Scientist: The target is the sporulation initiation phosphotransferase B C-terminal domain-containing protein from Jeotgalibacillus.

Target sequence: MKEKIGALDLLQHSRHDWMNRLQIIKGNLELANVERAREVIEEIVIEMRQEAQLSALGVPHLSEWLLTYNWVRRARLMVKFEVLTDGRLPIEMDPTLYEWLKGVVDKLEQSVCDGVDNELYFIMEIDQEQSAFHVTIEYEGGELKDSPKNWLKDINCKRVEPALTWYGSTSTQFAVKASFELFPVSR

Starting minibinder: MDALSRSLLDQILDIFAELDGDDPDGSALYFEARSAIRNPDSEDRVRSLREVLEALEQMAREAAQ

Structure prediction before any mutation:
Amino acid sequence: MKEKIGALDLLQHSRHDWMNRLQIIKGNLELANVERAREVIEEIVIEMRQEAQLSALGVPHLSEWLLTYNWVRRARLMVKFEVLTDGRLPIEMDPTLYEWLKGVVDKLEQSVCDGVDNELYFIMEIDQEQSAFHVTIEYEGGELKDSPKNWLKDINCKRVEPALTWYGSTSTQFAVKASFELFPVSR
Amino acid sequence: MDALSRSLLDQILDIFAELDGDDPDGSALYFEARSAIRNPDSEDRVRSLREVLEALEQMAREAAQ
Repeated sequence: MKEKIGALDLLQHSRHDWMNRLQIIKGNLELANVERAREVIEEIVIEMRQEAQLSALGVPHLSEWLLTYNWVRRARLMVKFEVLTDGRLPIEMDPTLYEWLKGVVDKLEQSVCDGVDNELYFIMEIDQEQSAFHVTIEYEGGELKDSPKNWLKDINCKRVEPALTWYGSTSTQFAVKASFELFPVSR
Repeated sequence: MDALSRSLLDQILDIFAELDGDDPDGSALYFEARSAIRNPDSEDRVRSLREVLEALEQMAREAAQ
């Protein structure tokens, strides 16, 4: 059952993140590590741009979930994202993308090991020429209990099945591109 | 990202789409290409991408035999 984060909890998490970022910058300045402080600021700017690009995709359930996932304390998985293109998806795709990507994370959480850094990256791109939305899924971490080639098909038992292009799969790493068709948009 | 780096990455991804993704050496090369693309120094980025592309082309030639 999905746990809902309330607005006050979201504000508290956001405040804590900003306080931590500011303390790192301040600490480096107090130590005269000006270049490191500058680097931290640049990293934050890049992160904010990525969050803005995600929010602008027009898929609010997916966006909210990705932006808040790492605030769930019991996650054994760090979920990150990149948005490579500007643009807006049809809102009708939001439930499908949210359910499918959440399904990936849910299955992966069951497959990862405790005590190691497990990272999952979603790299998102609107492909106008092919009328497709690509989500490249990259995992690096500890040894997986189940091969993703085995369980990704189970997620695809819903109404939509993206085309999968595998780039690599070992027991500790995998990369696969999921391609979703852009269906005719309802205005 | 500059046009040369994008072209090299596209070539790399095209080769991966045709390879069997179970090869550990191939998987390592994919992640090397992803790391390279995030390098802000364009000369280092292009050099690393060319090295990955050359290694992948060799793997693809050997697999075709």

All structures and binding changes here are computed, not measured.

Is the mutant with arginine 38 to phenylalanine a stronger or weaker binder than the starting design?

Colleague: Weaker, by prediction. Arg38, on the binder's second helix, forms a salt bridge with target Glu82 and rests against target Tyr121. Phenylalanine cannot keep that charge pairing, which may explain the loss, though the mutant has no reliable pose to inspect. The start remains the working design.

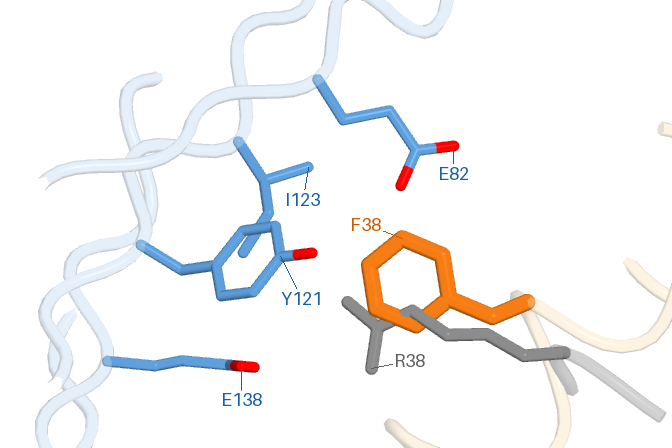
Arginine 38 to phenylalanine, with the old side chain gray, the new one orange, and target Glu82, Tyr121, Ile123 and Glu138 blue. Each close-up shows one of several predicted models, with close polar atoms joined by dashes; only those that persist from model to model count as bonds in the text.

Scientist: Suppose we change tyrosine 30 to valine. What happens to binding?

Colleague: It is predicted to weaken sharply. Binder Tyr30, also on the second helix, hydrogen-bonds to target Glu138 and lies against that residue, Tyr167 and Ala175. The mutant's placement is uncertain, but valine has no hydroxyl and is probably too short to span that patch.

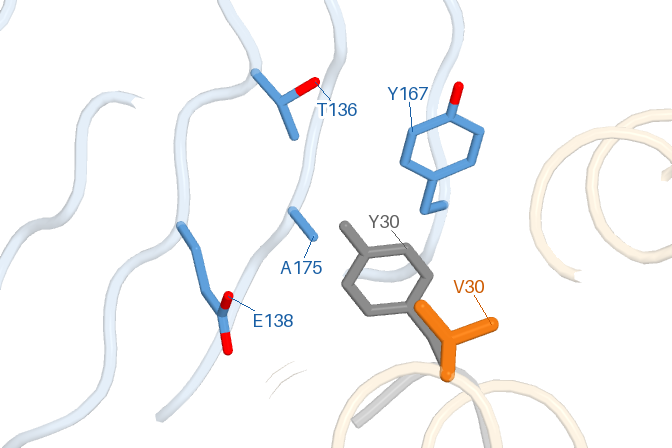
Tyrosine 30 to valine, with target Thr136, Glu138, Tyr167 and Ala175.

Scientist: With aspartate 22 to glutamine, does the binder hold on more firmly?

Colleague: No, about as firmly as before in the model, so Asp22 stays. This binder loop position loses its salt bridge to target Lys149, and binder Gly21 and Ser27 lose their hydrogen bonds to target Ser169. New contacts may compensate: the Gly21 backbone bonds to Lys149, and binder Arg34 pairs with target Glu82.

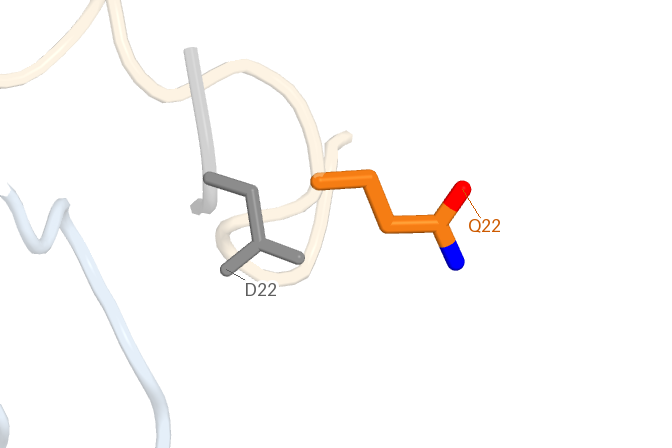
Aspartate 22 to glutamine, with the old binder laid onto the new pose.

Scientist: Up, down or flat: binding after serine 27 to threonine?

Colleague: Up, in the prediction. On the binder's second helix, both residues touch target Gly168 and hydrogen-bond to the backbone of target Ser169. Threonine also reaches target Thr170 and Gln173, while binder Arg38 gains a salt bridge to target Glu138. The added methyl plausibly improves the fit without sacrificing the hydroxyl. This mutant becomes the working design.

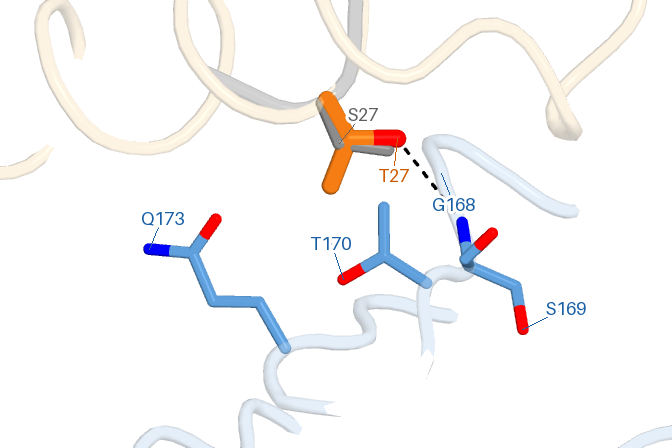
Serine 27 to threonine, with target Gly168, Ser169, Thr170 and Gln173.

Scientist: Does phenylalanine 31 to alanine make a better or a worse binder?

Colleague: A far worse one, as computed. From the second helix, binder Phe31 covers two target strands, touching Glu138, Tyr139 and Glu140 on one and Gln173, Phe174 and Ala175 on the other. Alanine's methyl presumably leaves most of that surface bare, although no dependable pose emerges to confirm it.

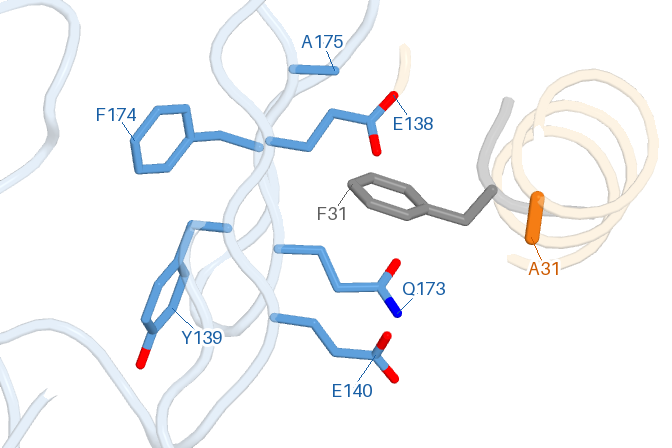
Phenylalanine 31 to alanine, with target Glu138 to Glu140 and Gln173 to Ala175.

Scientist: Does aspartate 22 to glutamate make the association less stable?

Colleague: No, predicted stability is about the same. The longer acid keeps the salt bridge to target Lys149, and binder Asp20 now pairs with that lysine too. The extra pairing brings no evident benefit, and the working design keeps Asp22.

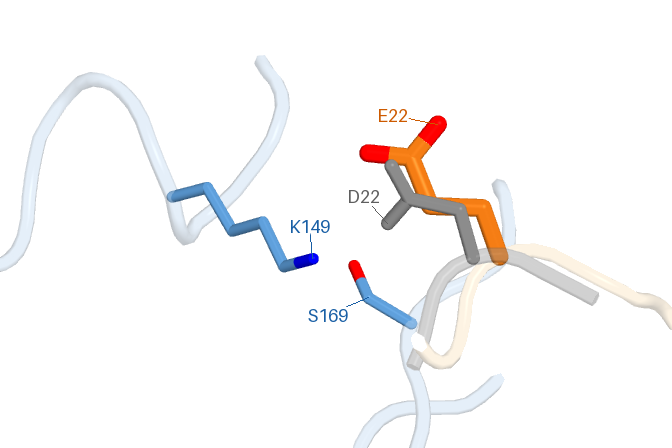
Aspartate 22 to glutamate, with target Lys149 and Ser169.

Scientist: Is the arginine 34 to proline mutant stronger or weaker than the working design?

Colleague: Weaker, according to the model. Binder Arg34 leans on target Ile123 and Glu138 and forms a salt bridge with the latter, whereas proline makes no lasting contact and may also distort the second helix. Binder Ala17 newly meets target Tyr167, and binder Pro40 meets target Ile46, suggesting a shifted pose.

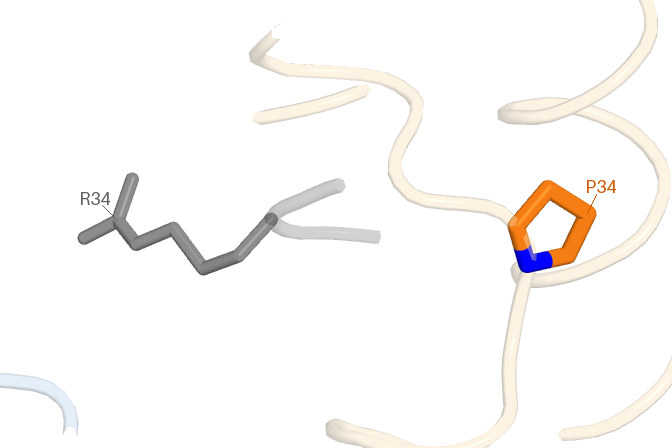
Arginine 34 to proline, with the old binder laid onto the new pose.

Scientist: Suppose threonine 27 to histidine is introduced. How does binding respond?

Colleague: It is expected to weaken. Histidine still touches target Gly168, Thr170 and Gln173, but its hydrogen bond goes to the backbone of Gly168 instead of Ser169. It also reaches target Phe174, which binder Phe31 stops touching, so the larger ring may crowd its neighbour.

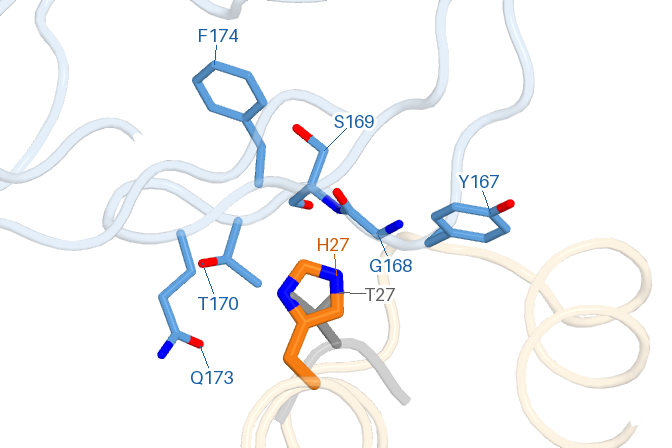
Threonine 27 to histidine, with target Tyr167 to Thr170, Gln173 and Phe174.

Scientist: Does glutamate 51 to alanine give a firmer hold?

Colleague: No, the modelled hold is about as firm as before. Neither residue makes steady contact with the target from this position on the binder's third helix, which fits the indifference. Glu51 stays.

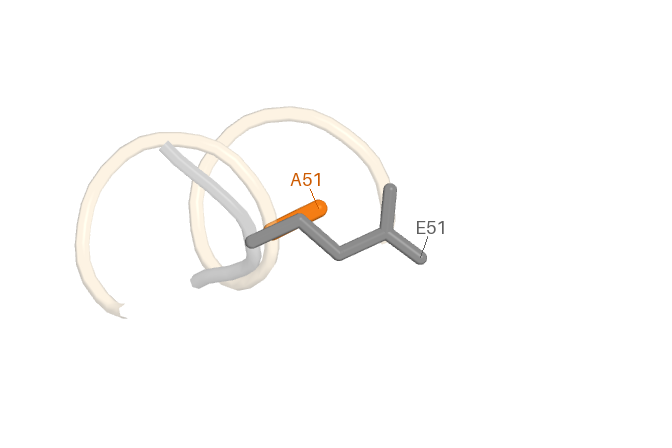
Glutamate 51 to alanine, with no target residue close enough to draw.

Scientist: After alanine 28 to glutamine, is binding up, down or flat?

Colleague: Flat, by prediction. Ala28, on the binder's second helix, only grazes target Gln173, while glutamine hydrogen-bonds to it. That bond may merely repay the cost of taking both amides away from water. The substitution is not kept.

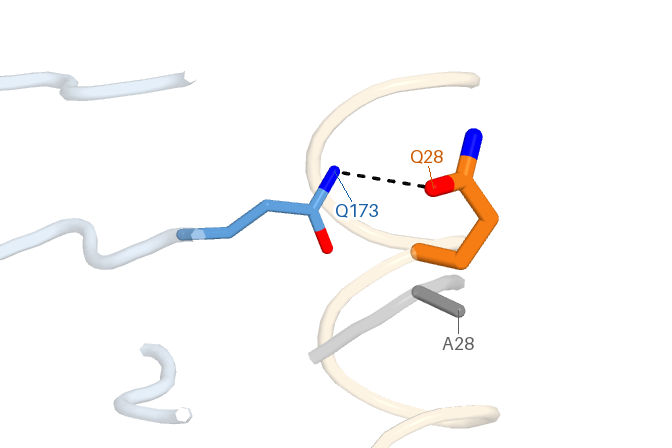
Alanine 28 to glutamine, with target Gln173.

Scientist: How do you assess phenylalanine 31 to tyrosine: a better binder or a worse one?

Colleague: A worse binder, in the model. Tyrosine still lies against target Glu138, Glu140 and Gln173, but trades packing with target Tyr139, Phe174 and Ala175 for hydrogen bonds to the backbones of Tyr139 and Phe174. Accommodating the hydroxyl may cost more than those bonds return.

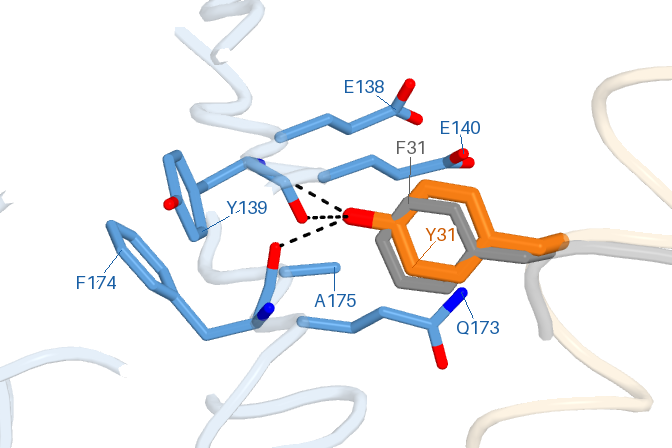
Phenylalanine 31 to tyrosine, with target Glu138 to Glu140 and Gln173 to Ala175.

Scientist: Does threonine 27 to glutamine destabilize the association?

Colleague: Yes, the computed association is less stable. Glutamine keeps contact with target Gly168 and Thr170 but loses Gln173 and the hydrogen bond to Ser169. Binder Phe31 also loses contact with target Glu140. Together with histidine, this suggests that the site suits a compact side chain with a hydroxyl.

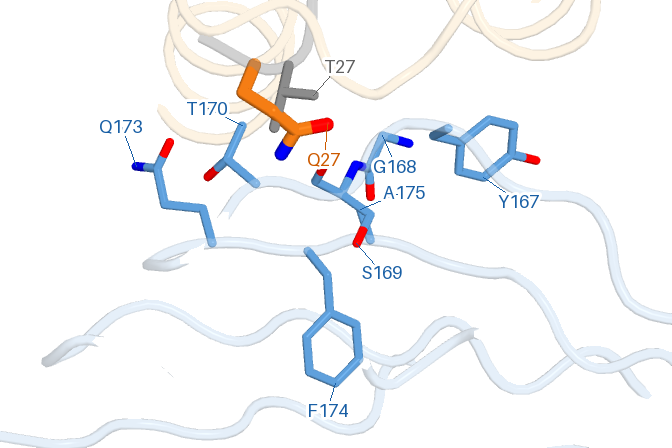
Threonine 27 to glutamine, with target Tyr167 to Thr170 and Gln173 to Ala175.

Scientist: Is the phenylalanine 16 to leucine mutant a stronger or weaker binder?

Colleague: Much stronger, by prediction. Both side chains sit against target Tyr167 from the binder's first helix, and binder Arg38 actually loses its salt bridge to target Glu138. The smaller leucine might fit more comfortably, but the contacts do not explain so large a gain. Leu16 joins Thr27 in the working design.

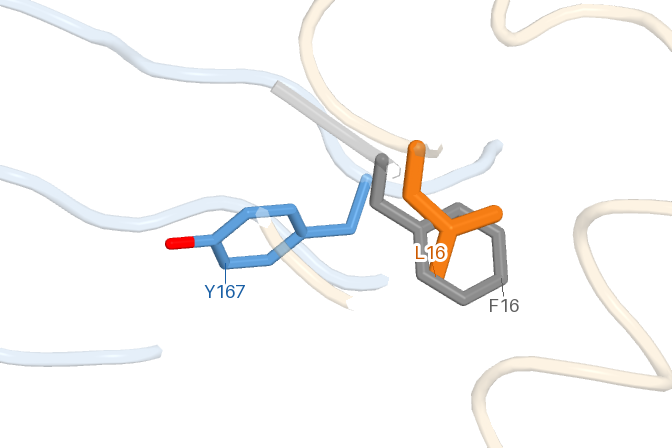
Phenylalanine 16 to leucine, with target Tyr167.

Scientist: Suppose the substitution is phenylalanine 31 to methionine. What happens then?

Colleague: Binding is predicted to weaken. In the working design, Phe31 contacts target Glu138, Glu140, Gln173 and Phe174, while methionine retains only Gln173. Being hydrophobic seems insufficient here, perhaps because a flexible chain covers the strands less well than a flat ring. Phe31 stays.

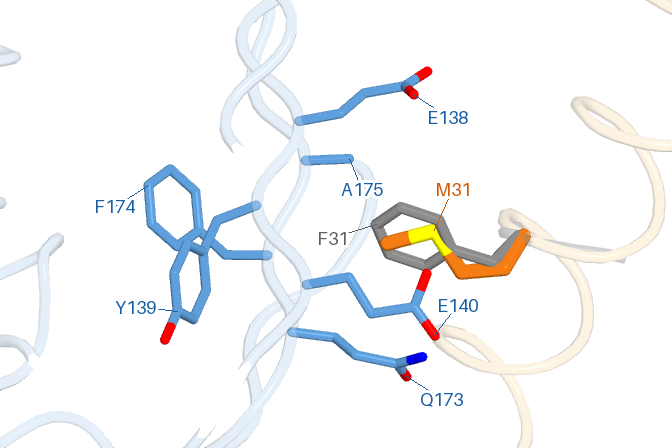
Phenylalanine 31 to methionine, with target Glu138 to Glu140 and Gln173 to Ala175.

Scientist: With glycine 21 to proline, does the binder hold the target more firmly?

Colleague: Yes, more firmly in the model. Gly21, in the binder's loop, makes a backbone-to-backbone hydrogen bond with target Ser169. Proline preserves it and settles its ring against target Lys149, Trp166 and Gly168. The added packing, and possibly a stiffer loop, could account for the gain. Pro21 is kept.

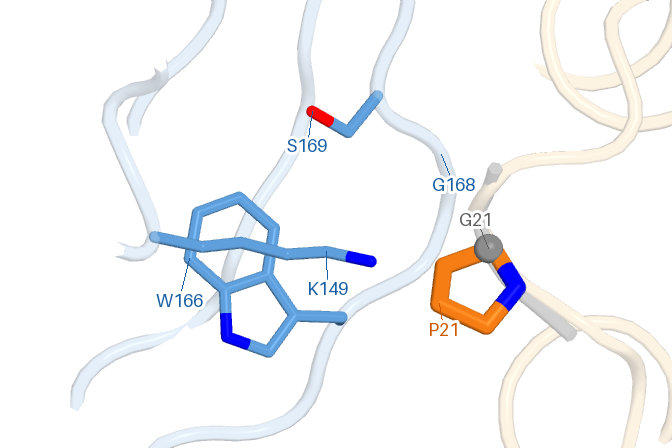
Glycine 21 to proline, with target Lys149, Trp166, Gly168 and Ser169.

Scientist: Which design comes out best overall?

Colleague: The one combining phenylalanine 16 to leucine, glycine 21 to proline and serine 27 to threonine. It is predicted to bind far better than the start, and its interface is modelled with confidence.

Final sequence: MDALSRSLLDQILDILAELDPDDPDGTALYFEARSAIRNPDSEDRVRSLREVLEALEQMAREAAQ

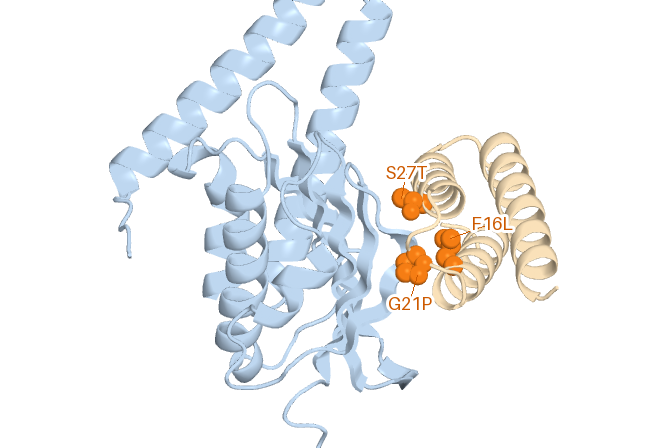
The final complex, with the target pale blue, the binder pale orange and side chains that differ from the start as orange spheres.

Scientist: What does this target want from a binder?

Colleague: The predictions favor close packing across its strands, carried largely by the binder's second helix. Tyr30 supplies a ring and a hydrogen bond to target Glu138, and position 31 prefers phenylalanine's plain ring to alanine, methionine or tyrosine. Position 27 does best with compact threonine, bonded to the backbone of target Ser169. Arginines at 34 and 38 complement target Glu138 and Glu82.

Elsewhere on the binder, the predictions favor leucine at 16 against target Tyr167, and proline at loop position 21. Binder Leu13 also touches Tyr167, and binder Arg6 pairs with target Glu125, but neither is varied here. Binder positions 22, 28 and 51 tolerate the substitutions tried.

The predictions argue against shrinking the aromatics at 30 and 31, putting bulky residues at 27, or giving up the arginines at 34 and 38. An extra hydrogen bond or salt bridge does not reliably improve predicted binding, while the gains at 21 and 27 both come with added packing around a hydrogen bond that stays intact.